# Side-chain substitutions in a nanobody against a bacterial pleckstrin homology domain protein

The target is a bacterial pleckstrin homology domain-containing protein from Candidatus Doudnabacteria; the sequence used may be just one domain of it.

Target sequence: MNIDNEHWEQLKENLNGKFEIIEDTTEDLMMDTGEGEIKSGEQNVLIVKTPMGEIKVVREVKPKVLDKKTIFSHRQGQSAQTEYKFSATEKTYKLRLYKQDDMGEWQELNEESLKGMI

The site combines helical residues such as Leu11 and Leu15, strand residues such as Ile55, Leu95 and Leu97, and loops carrying Met52, Leu109 and Met117. Lysines and other polar side chains accompany these hydrophobic ones.

The binder is a 120-residue nanobody, numbered sequentially rather than by an antibody scheme.

Starting sequence: QVKLQQSGGGLVQPGGSLRLSCAASESLDNTYRVGWYRQAPGNQRELVATIVLQVLINYADSVKGRFTISRDNAKNTVYLQMNNLEPGDTAVYYCNLEELTPSPGQENYWGQGTQVTVSS

Folding the sequences together gives this model.
């Protein structure tokens, strides 16, 4: 499923028409390059009250990776480094759903149950 | 345990329409994924349409614009409206309810299947 900005806003409107949205936040996604962390994208997080409990709806938004290089060190004690080349305009999207278990921990819903929507 | 009773299939000419129904024995709630699948002779069962959280709808490319999934929670019934039918739509259609849980092997319920035949 392609959940670009327009589709995401439509999804939020549809959810708000059926349920109460109790959290709507955006968080940075970070990745480790071996020399530190860089921002790899962002995620939009909704928490929605439903009759069966709270559901977390997450959209991950990442720039498309155009190239990836692994730079190996010949020196002992140095880790391999990864260089990424990102598209300035193309994005990839992923939708994840989570439900709280009996102890209040978020558990991701089975990806197979969402087949055709992710 | 949910039981699903299907109805609405049959024989129809190309370009015709059918509406499939799938009545559930228990209240549908927001944690069920609802799907329609089909299986033609010699083929694997394929996804046709799904709806999750009453708002997340997806269709197979082959049926987009012609089929519409919907549900009526007051009647505990799921529908598949099939318009502009083609011979390639001939199959046994199955409704499916799946609980949305974190673990594989969550409860899965299938209707008995209904034959749709598109032929002149």
């Amino acid at each position: 499923m392609n959940i670009d900005n327009e589709h995401w806003e439509q999804l939020k409107e549809n959810l708000n028409g059926k349920f109460e949205i109790i959290e709507d936040t955006t968080e940075d996604l970070m990745m480790d390059t071996g020399e530190g962390e860089i921002k790899s994208g962002e995620q939009n997080v909704l928490i929605v009250k439903t009759p069966m409990g709270e559901i977390k709806v997450v959209r991950e938004v990442k720039p498309k990776v155009l190239d990836k290089k692994t730079i190996f060190s010949h020196r002992q004690g140095q880790s391999a480094q990864t260089e990424y080349k990102f598209s300035a305009t193309e994005k990839t999207y992923k939708l994840r759903l989570y439900k709280q278990d009996d102890m209040g921990e978020w558990q991701e819903l089975n990806e197979e149950s969402l087949k055709g929507m992710i | 345990q949910v039981k699903l009773q299907q109805s609405g299939g049959g024989l129809v000419q190309p370009g015709g329409s059918l509406r499939l129904s799938c009545a559930a024995s228990e209240s549908l709630d927001n944690t069920y994924r609802v799907g329609w699948y089909r299986q033609a002779p010699g083929n694997q069962r394929e996804l046709v349409a799904t709806i999750v959280l009453q708002v997340l709808i997806n269709y197979a490319d082959s049926v987009k614009g012609r089929f519409t999934i919907s549900r009526d929670n007051a009647k505990n019934t799921v529908y598949l409206q099939m318009n502009n039918l083609e011979p390639g739509d001939t199959a046994v259609y199955y409704c499916n309810l799946e609980e949305l849980t974190p673990s594989p092997g969550q409860e899965n319920y299938w209707g008995q299947g209904t034959q749709v035949t598109v032929s002149s």

All structures and outcomes here are computed predictions, with no measured affinities behind them. Each mutant is made from, and compared with, the best design so far, called the reference.

## 1. Thr31 to Val

Changing Thr31 to Val in CDR1 sharply decreases predicted affinity. The threonine only grazes target Met52, yet the mutant cannot be placed reliably on the target. Valine is nearly the same shape, so the lost hydroxyl may matter to the loop itself; the contact alone does not explain the drop.

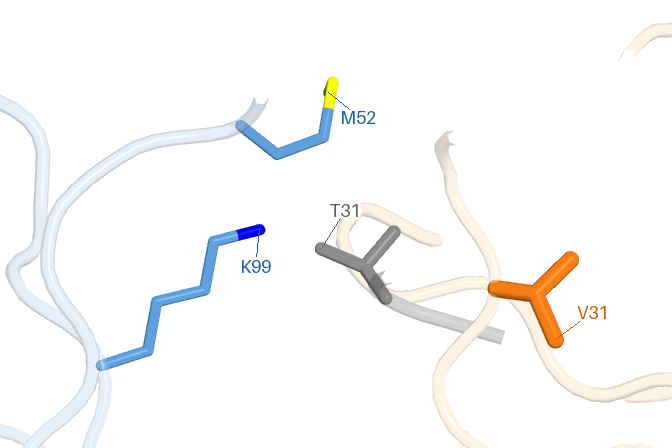
Thr31 to Val overlaid on the reference pose, with the old side chain gray, the new one orange, and target Met52 and Lys99 blue. These views use one predicted model apiece and draw its polar contacts as dashes; the description keeps to bonds found in a majority of the models.

## 2. Val52 to Leu

The CDR2 mutant Val52 to Leu scores far below the reference. Valine rests against target Leu114 and Met117, whereas leucine yields no dependable binding mode. Both are hydrophobic, which suggests that the longer, differently branched side chain does not fit.

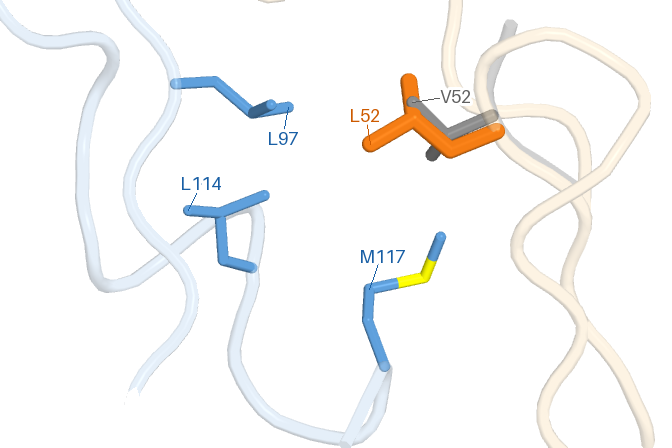
Val52 to Leu beside target Leu97, Leu114 and Met117.

## 3. Leu53 to Phe and Val55 to Gln

With Leu53 to Phe and Val55 to Gln, both in CDR2, predicted affinity decreases steeply. In the reference, Leu53 meets target Ile55, and binder Val55 lies against the target's helical Leu11, Asn14 and Leu15. The mutant's position is uncertain. A bulky ring or a polar amide could each disturb this packing, and the pair does not tell us which.

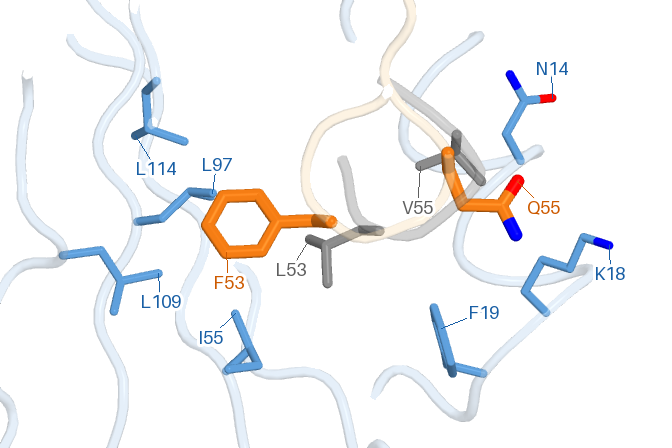
Leu53 to Phe and Val55 to Gln on the reference pose, near target Asn14, Phe19, Ile55 and Leu97.

## 4. Glu99 to Tyr and Leu100 to Ile

In CDR3, Glu99 to Tyr with Leu100 to Ile scores far below the reference. Glu99 has no consistent partner, while Leu100 leans on target Leu109; after the substitutions, no convincing complex forms. Isoleucine's branch near the backbone might spoil that contact, or tyrosine might reshape the loop.

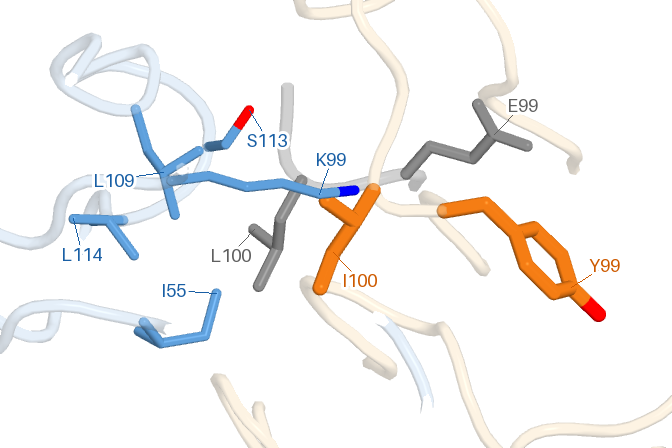
Glu99 to Tyr and Leu100 to Ile on the reference pose, near target Lys99, Leu109 and Ser113.

## 5. Leu53 to Gln and Asn58 to Asp

Predicted affinity decreases greatly for Leu53 to Gln with Asn58 to Asp. Leu53 normally covers target Ile55, and Asn58, also in CDR2, sits against target Gly116 and hydrogen-bonds to its backbone. The mutant has no settled pose. Glutamine brings polarity to a hydrophobic contact, and aspartate trades a hydrogen-bond donor for a charge; either could be costly.

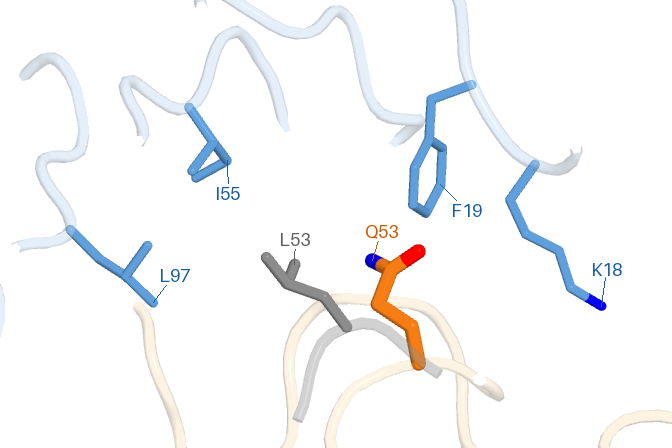
Leu53 to Gln on the reference pose, with target Lys18, Phe19, Ile55 and Leu97.

## 6. Thr50 to Ser

Thr50 to Ser, in CDR2, scores below the reference. Threonine just brushes target Met117, and with serine the binding mode becomes uncertain. The hydroxyl survives, so the missing methyl group may help support the loop.

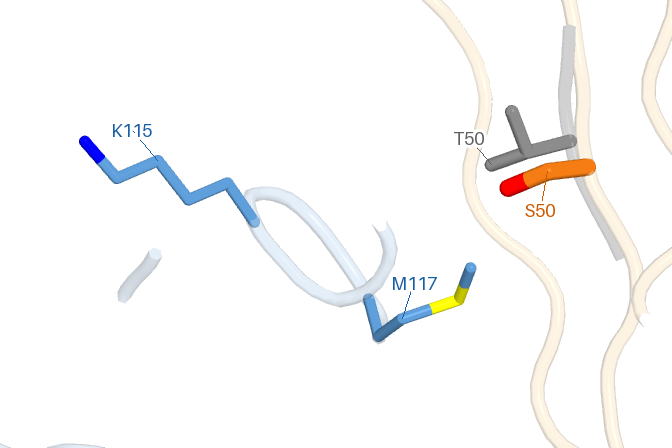
Thr50 to Ser near target Lys115 and Met117.

## 7. Arg33 to Leu

The CDR1 substitution Arg33 to Leu brings a large decrease in predicted affinity. Arginine lies against target Ser113, and the leucine mutant finds no reliable orientation. A long side chain with a charged tip plausibly suits this polar spot better than a shorter hydrocarbon.

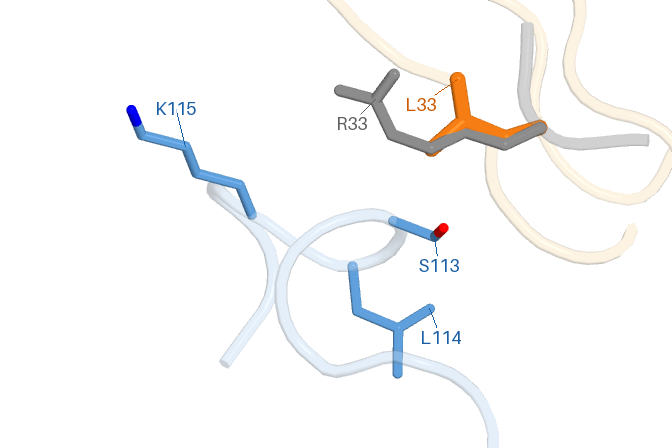
Arg33 to Leu on the reference pose, with target Ser113, Leu114 and Lys115.

## 8. Asn30 to Asp and Leu53 to Gly

The mutant combining Asn30 to Asp and Leu53 to Gly scores far below the reference. Asn30, in CDR1, hardly reaches target Pro51, whereas Leu53 presses on target Ile55. No well-defined complex remains. Glycine removes that packing and loosens the backbone, making it the likelier cause, although the added charge may contribute.

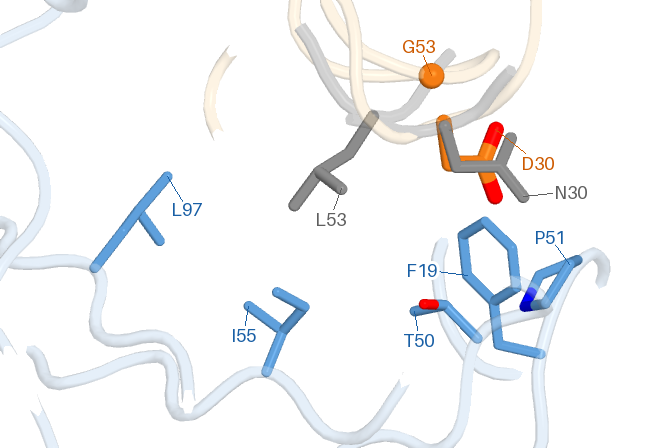
Asn30 to Asp and Leu53 to Gly on the reference pose, near target Pro51, Ile55 and Leu97.

## 9. Thr101 to Ser

Thr101 to Ser, in CDR3, leaves predicted affinity about the same and is not kept. Threonine has no steady contact, while the serine's backbone hydrogen-bonds to that of target Asn110, and binder Pro104 settles against the same residue. Extra contacts need not amount to a better design.

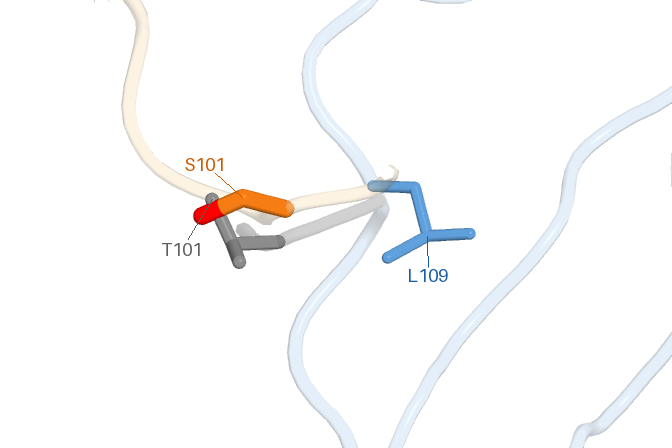
Thr101 to Ser beside target Leu109.

## 10. Ile57 to Pro and Ser103 to Asn

Pairing Ile57 to Pro with Ser103 to Asn decreases predicted affinity sharply. Ile57 only skims target Met1, and Ser103 in CDR3 has no regular partner, so lost contacts hardly explain why the mutant cannot be placed. Proline may distort the CDR2 backbone, but it is not tested alone.

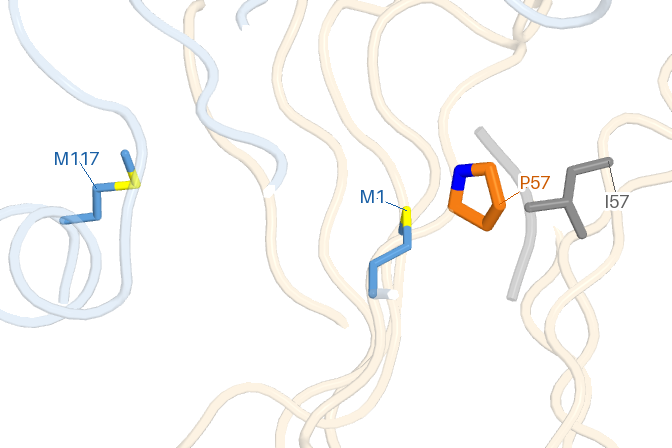
Ile57 to Pro with target Met1 and Met117.

## 11. Arg33 to Leu and Gln54 to Arg

Arg33 to Leu together with Gln54 to Arg scores below the reference. Arg33 contacts target Ser113, and Gln54, in CDR2, lightly touches target Lys18 and Phe19. The loss is smaller than with Arg33 to Leu alone, so Arg54 may compensate in part, but neither mutant gives a trustworthy pose to show how.

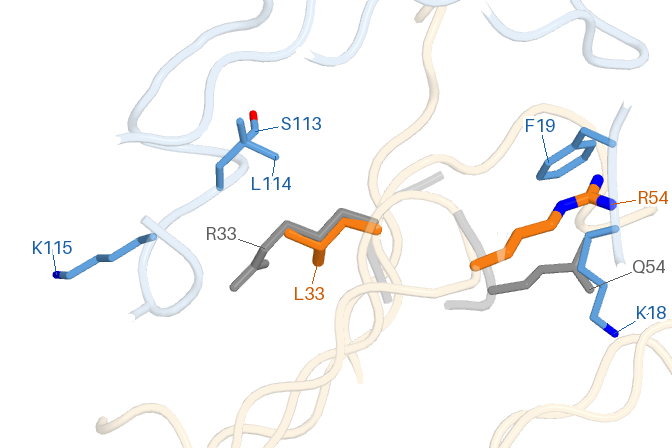
Arg33 to Leu and Gln54 to Arg on the reference pose, near target Lys18, Phe19 and Ser113.

## 12. Leu53 to Val

On its own, Leu53 to Val scores far below the reference. Leucine's contact with target Ile55 gives way to an unresolved binding mode. Hydrophobicity alone seems insufficient here: valine is one carbon shorter and probably fails to reach the target's strand.

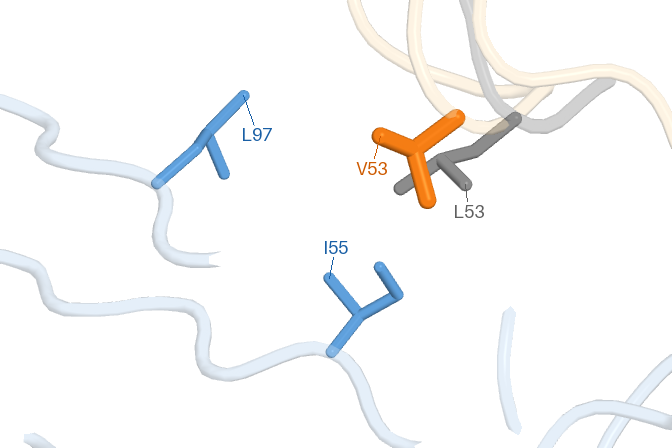
Leu53 to Val facing target Ile55 and Leu97.

## 13. Asp29 to Glu

Predicted affinity increases with Asp29 to Glu in CDR1, and this mutant replaces the starting design as the reference. Aspartate has no stable contact, while glutamate, with the same charge and one more methylene, just reaches target Pro51. Binder Gln106 also gains packing against target Asn110. The direct contact is so light that the benefit may come from a small adjustment across the interface.

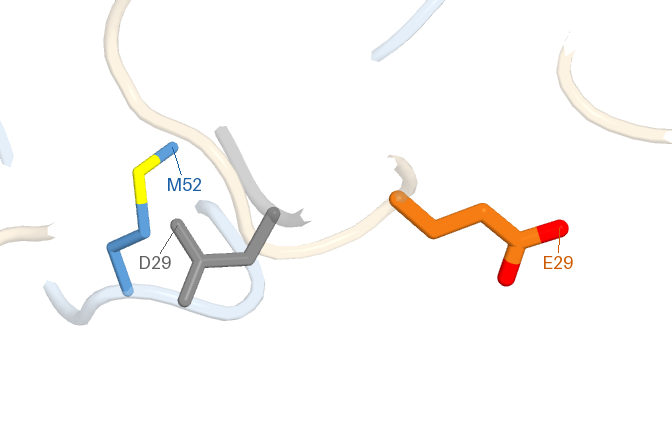
Asp29 to Glu near target Met52.

## 14. Asn30 to Ser

Asn30 to Ser scores about level with the reference, so Asn30 stays. Either side chain glances off target Pro51 and Met52, and the mutant adds a contact between binder Leu53 and target Met52. This peripheral position appears to accept either small polar residue.

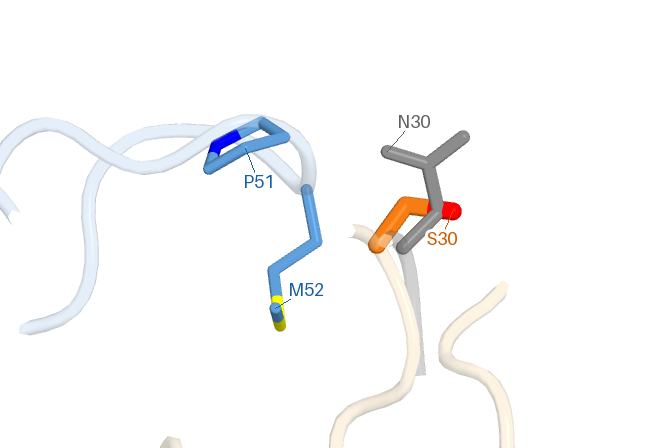
Asn30 to Ser alongside target Pro51 and Met52.

## 15. Pro104 to Ala and Gln106 to Arg

The CDR3 mutant with Pro104 to Ala and Gln106 to Arg scores above the reference, and both substitutions are carried forward with Glu29. Where proline has no steady partner, alanine tucks against target Lys99 and Gln107. Arginine keeps glutamine's packing against target Leu109 and Asn110, but the hydrogen bond moves from the backbone of Asn110 to that of Leu109.

Elsewhere, binder Pro102 gains a main-chain hydrogen bond with target Asp102, and binder Leu53 picks up target Met52. Removing the proline ring may let CDR3 lie closer to the target, and arginine's reach may help anchor it, but their contributions cannot be separated.

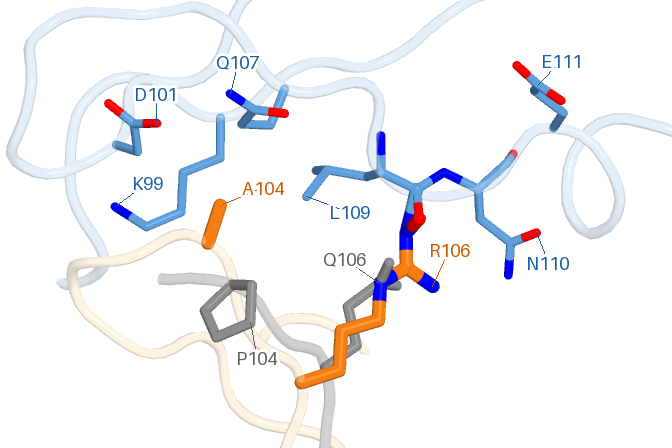
Pro104 to Ala and Gln106 to Arg among target Lys99, Gln107, Leu109 and Asn110.

## 16. Pro102 to Asn

Predicted affinity is essentially unchanged by Pro102 to Asn, and the reference stands. Proline's packing against target Asp102 disappears, but the hydrogen bond between the two backbones persists. This CDR3 position probably contributes mostly through its main chain.

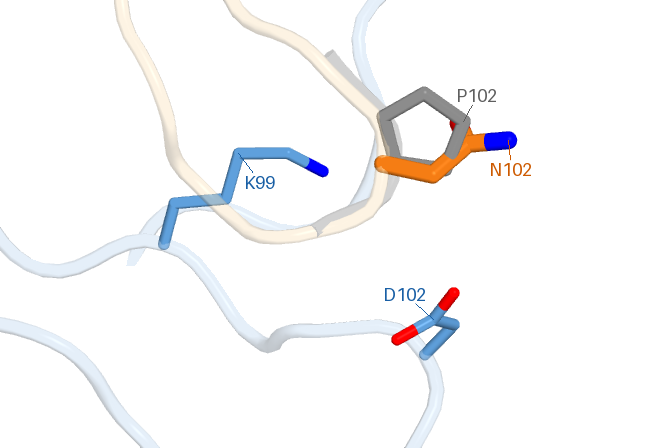
Pro102 to Asn with target Lys99 and Asp102.

## 17. Ala104 to Leu

Ala104 to Leu scores far below the reference. Leucine still contacts target Lys99 and Gln107 and adds Asp101, but the nanobody shifts. Binder Leu47 and Trp110 now meet target Lys115 and Ile118, respectively, while binder Tyr32 and Leu53 lose target Met52, and binder Asn58 loses target Met117. The larger side chain seems to lever CDR1 and CDR2 away from more valuable contacts.

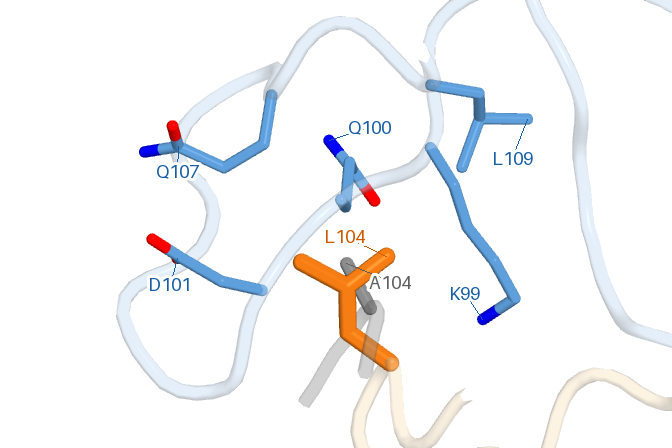
Ala104 to Leu near target Lys99, Asp101 and Gln107.

## 18. Leu53 to Thr

With Leu53 to Thr, predicted affinity decreases greatly. In the reference, leucine nestles among target Met52, Ile55 and Leu97; with threonine, no credible pose emerges. Like valine, threonine is short and branches near the backbone, so poor reach is a likely shared cause, and its hydroxyl is a poor match for these nonpolar neighbours.

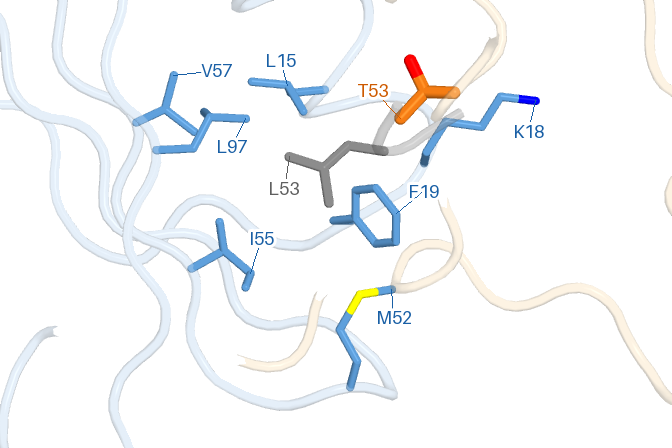
Leu53 to Thr on the reference pose, near target Phe19, Met52, Ile55 and Leu97.

## The final design and what the target favors

The best design is mutant 15, carrying Asp29 to Glu, Pro104 to Ala and Gln106 to Arg. It scores far above the start, and its interface is predicted with moderate confidence.

Final sequence: QVKLQQSGGGLVQPGGSLRLSCAASESLENTYRVGWYRQAPGNQRELVATIVLQVLINYADSVKGRFTISRDNAKNTVYLQMNNLEPGDTAVYYCNLEELTPSAGRENYWGQGTQVTVSS

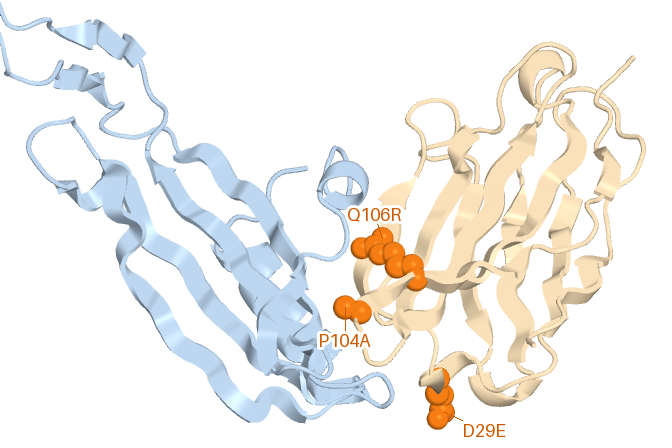
The final complex, with the target pale blue, the binder pale orange and side chains that differ from the start as orange spheres.

The predictions favor a closely fitted hydrophobic core built on CDR2. Binder Leu53 sits on target Met52, Ile55 and Leu97; binder Val52 and Asn58 on target Met117; and binder Leu56 on target Leu11, Leu95 and Ile118. Binder Gln54 and Val55 cover target Asn14, Leu15, Lys18 and Phe19, while binder Tyr32 and Leu100 both bridge target Met52 and Leu109. Shape appears to matter as much as hydrophobicity: valine is preferred to leucine at binder position 52, and every mutant lacking Leu53 fares far worse, with valine and threonine each sufficient to cause the loss.

In CDR3, the predictions favor a small Ala104 against target Lys99 and Gln107, paired with a long Arg106 that reaches the backbone of target Leu109. Either proline or asparagine at binder position 102 supplies the main-chain bond to target Asp102. In CDR1, they favor glutamate at position 29 and tolerate asparagine or serine at 30.

They argue against shortening the binder's Leu53, adding bulk at its positions 52 or 104, or assuming that its Thr31, Arg33 and Thr50 are free to change because they lie outside the main contacts of the final interface.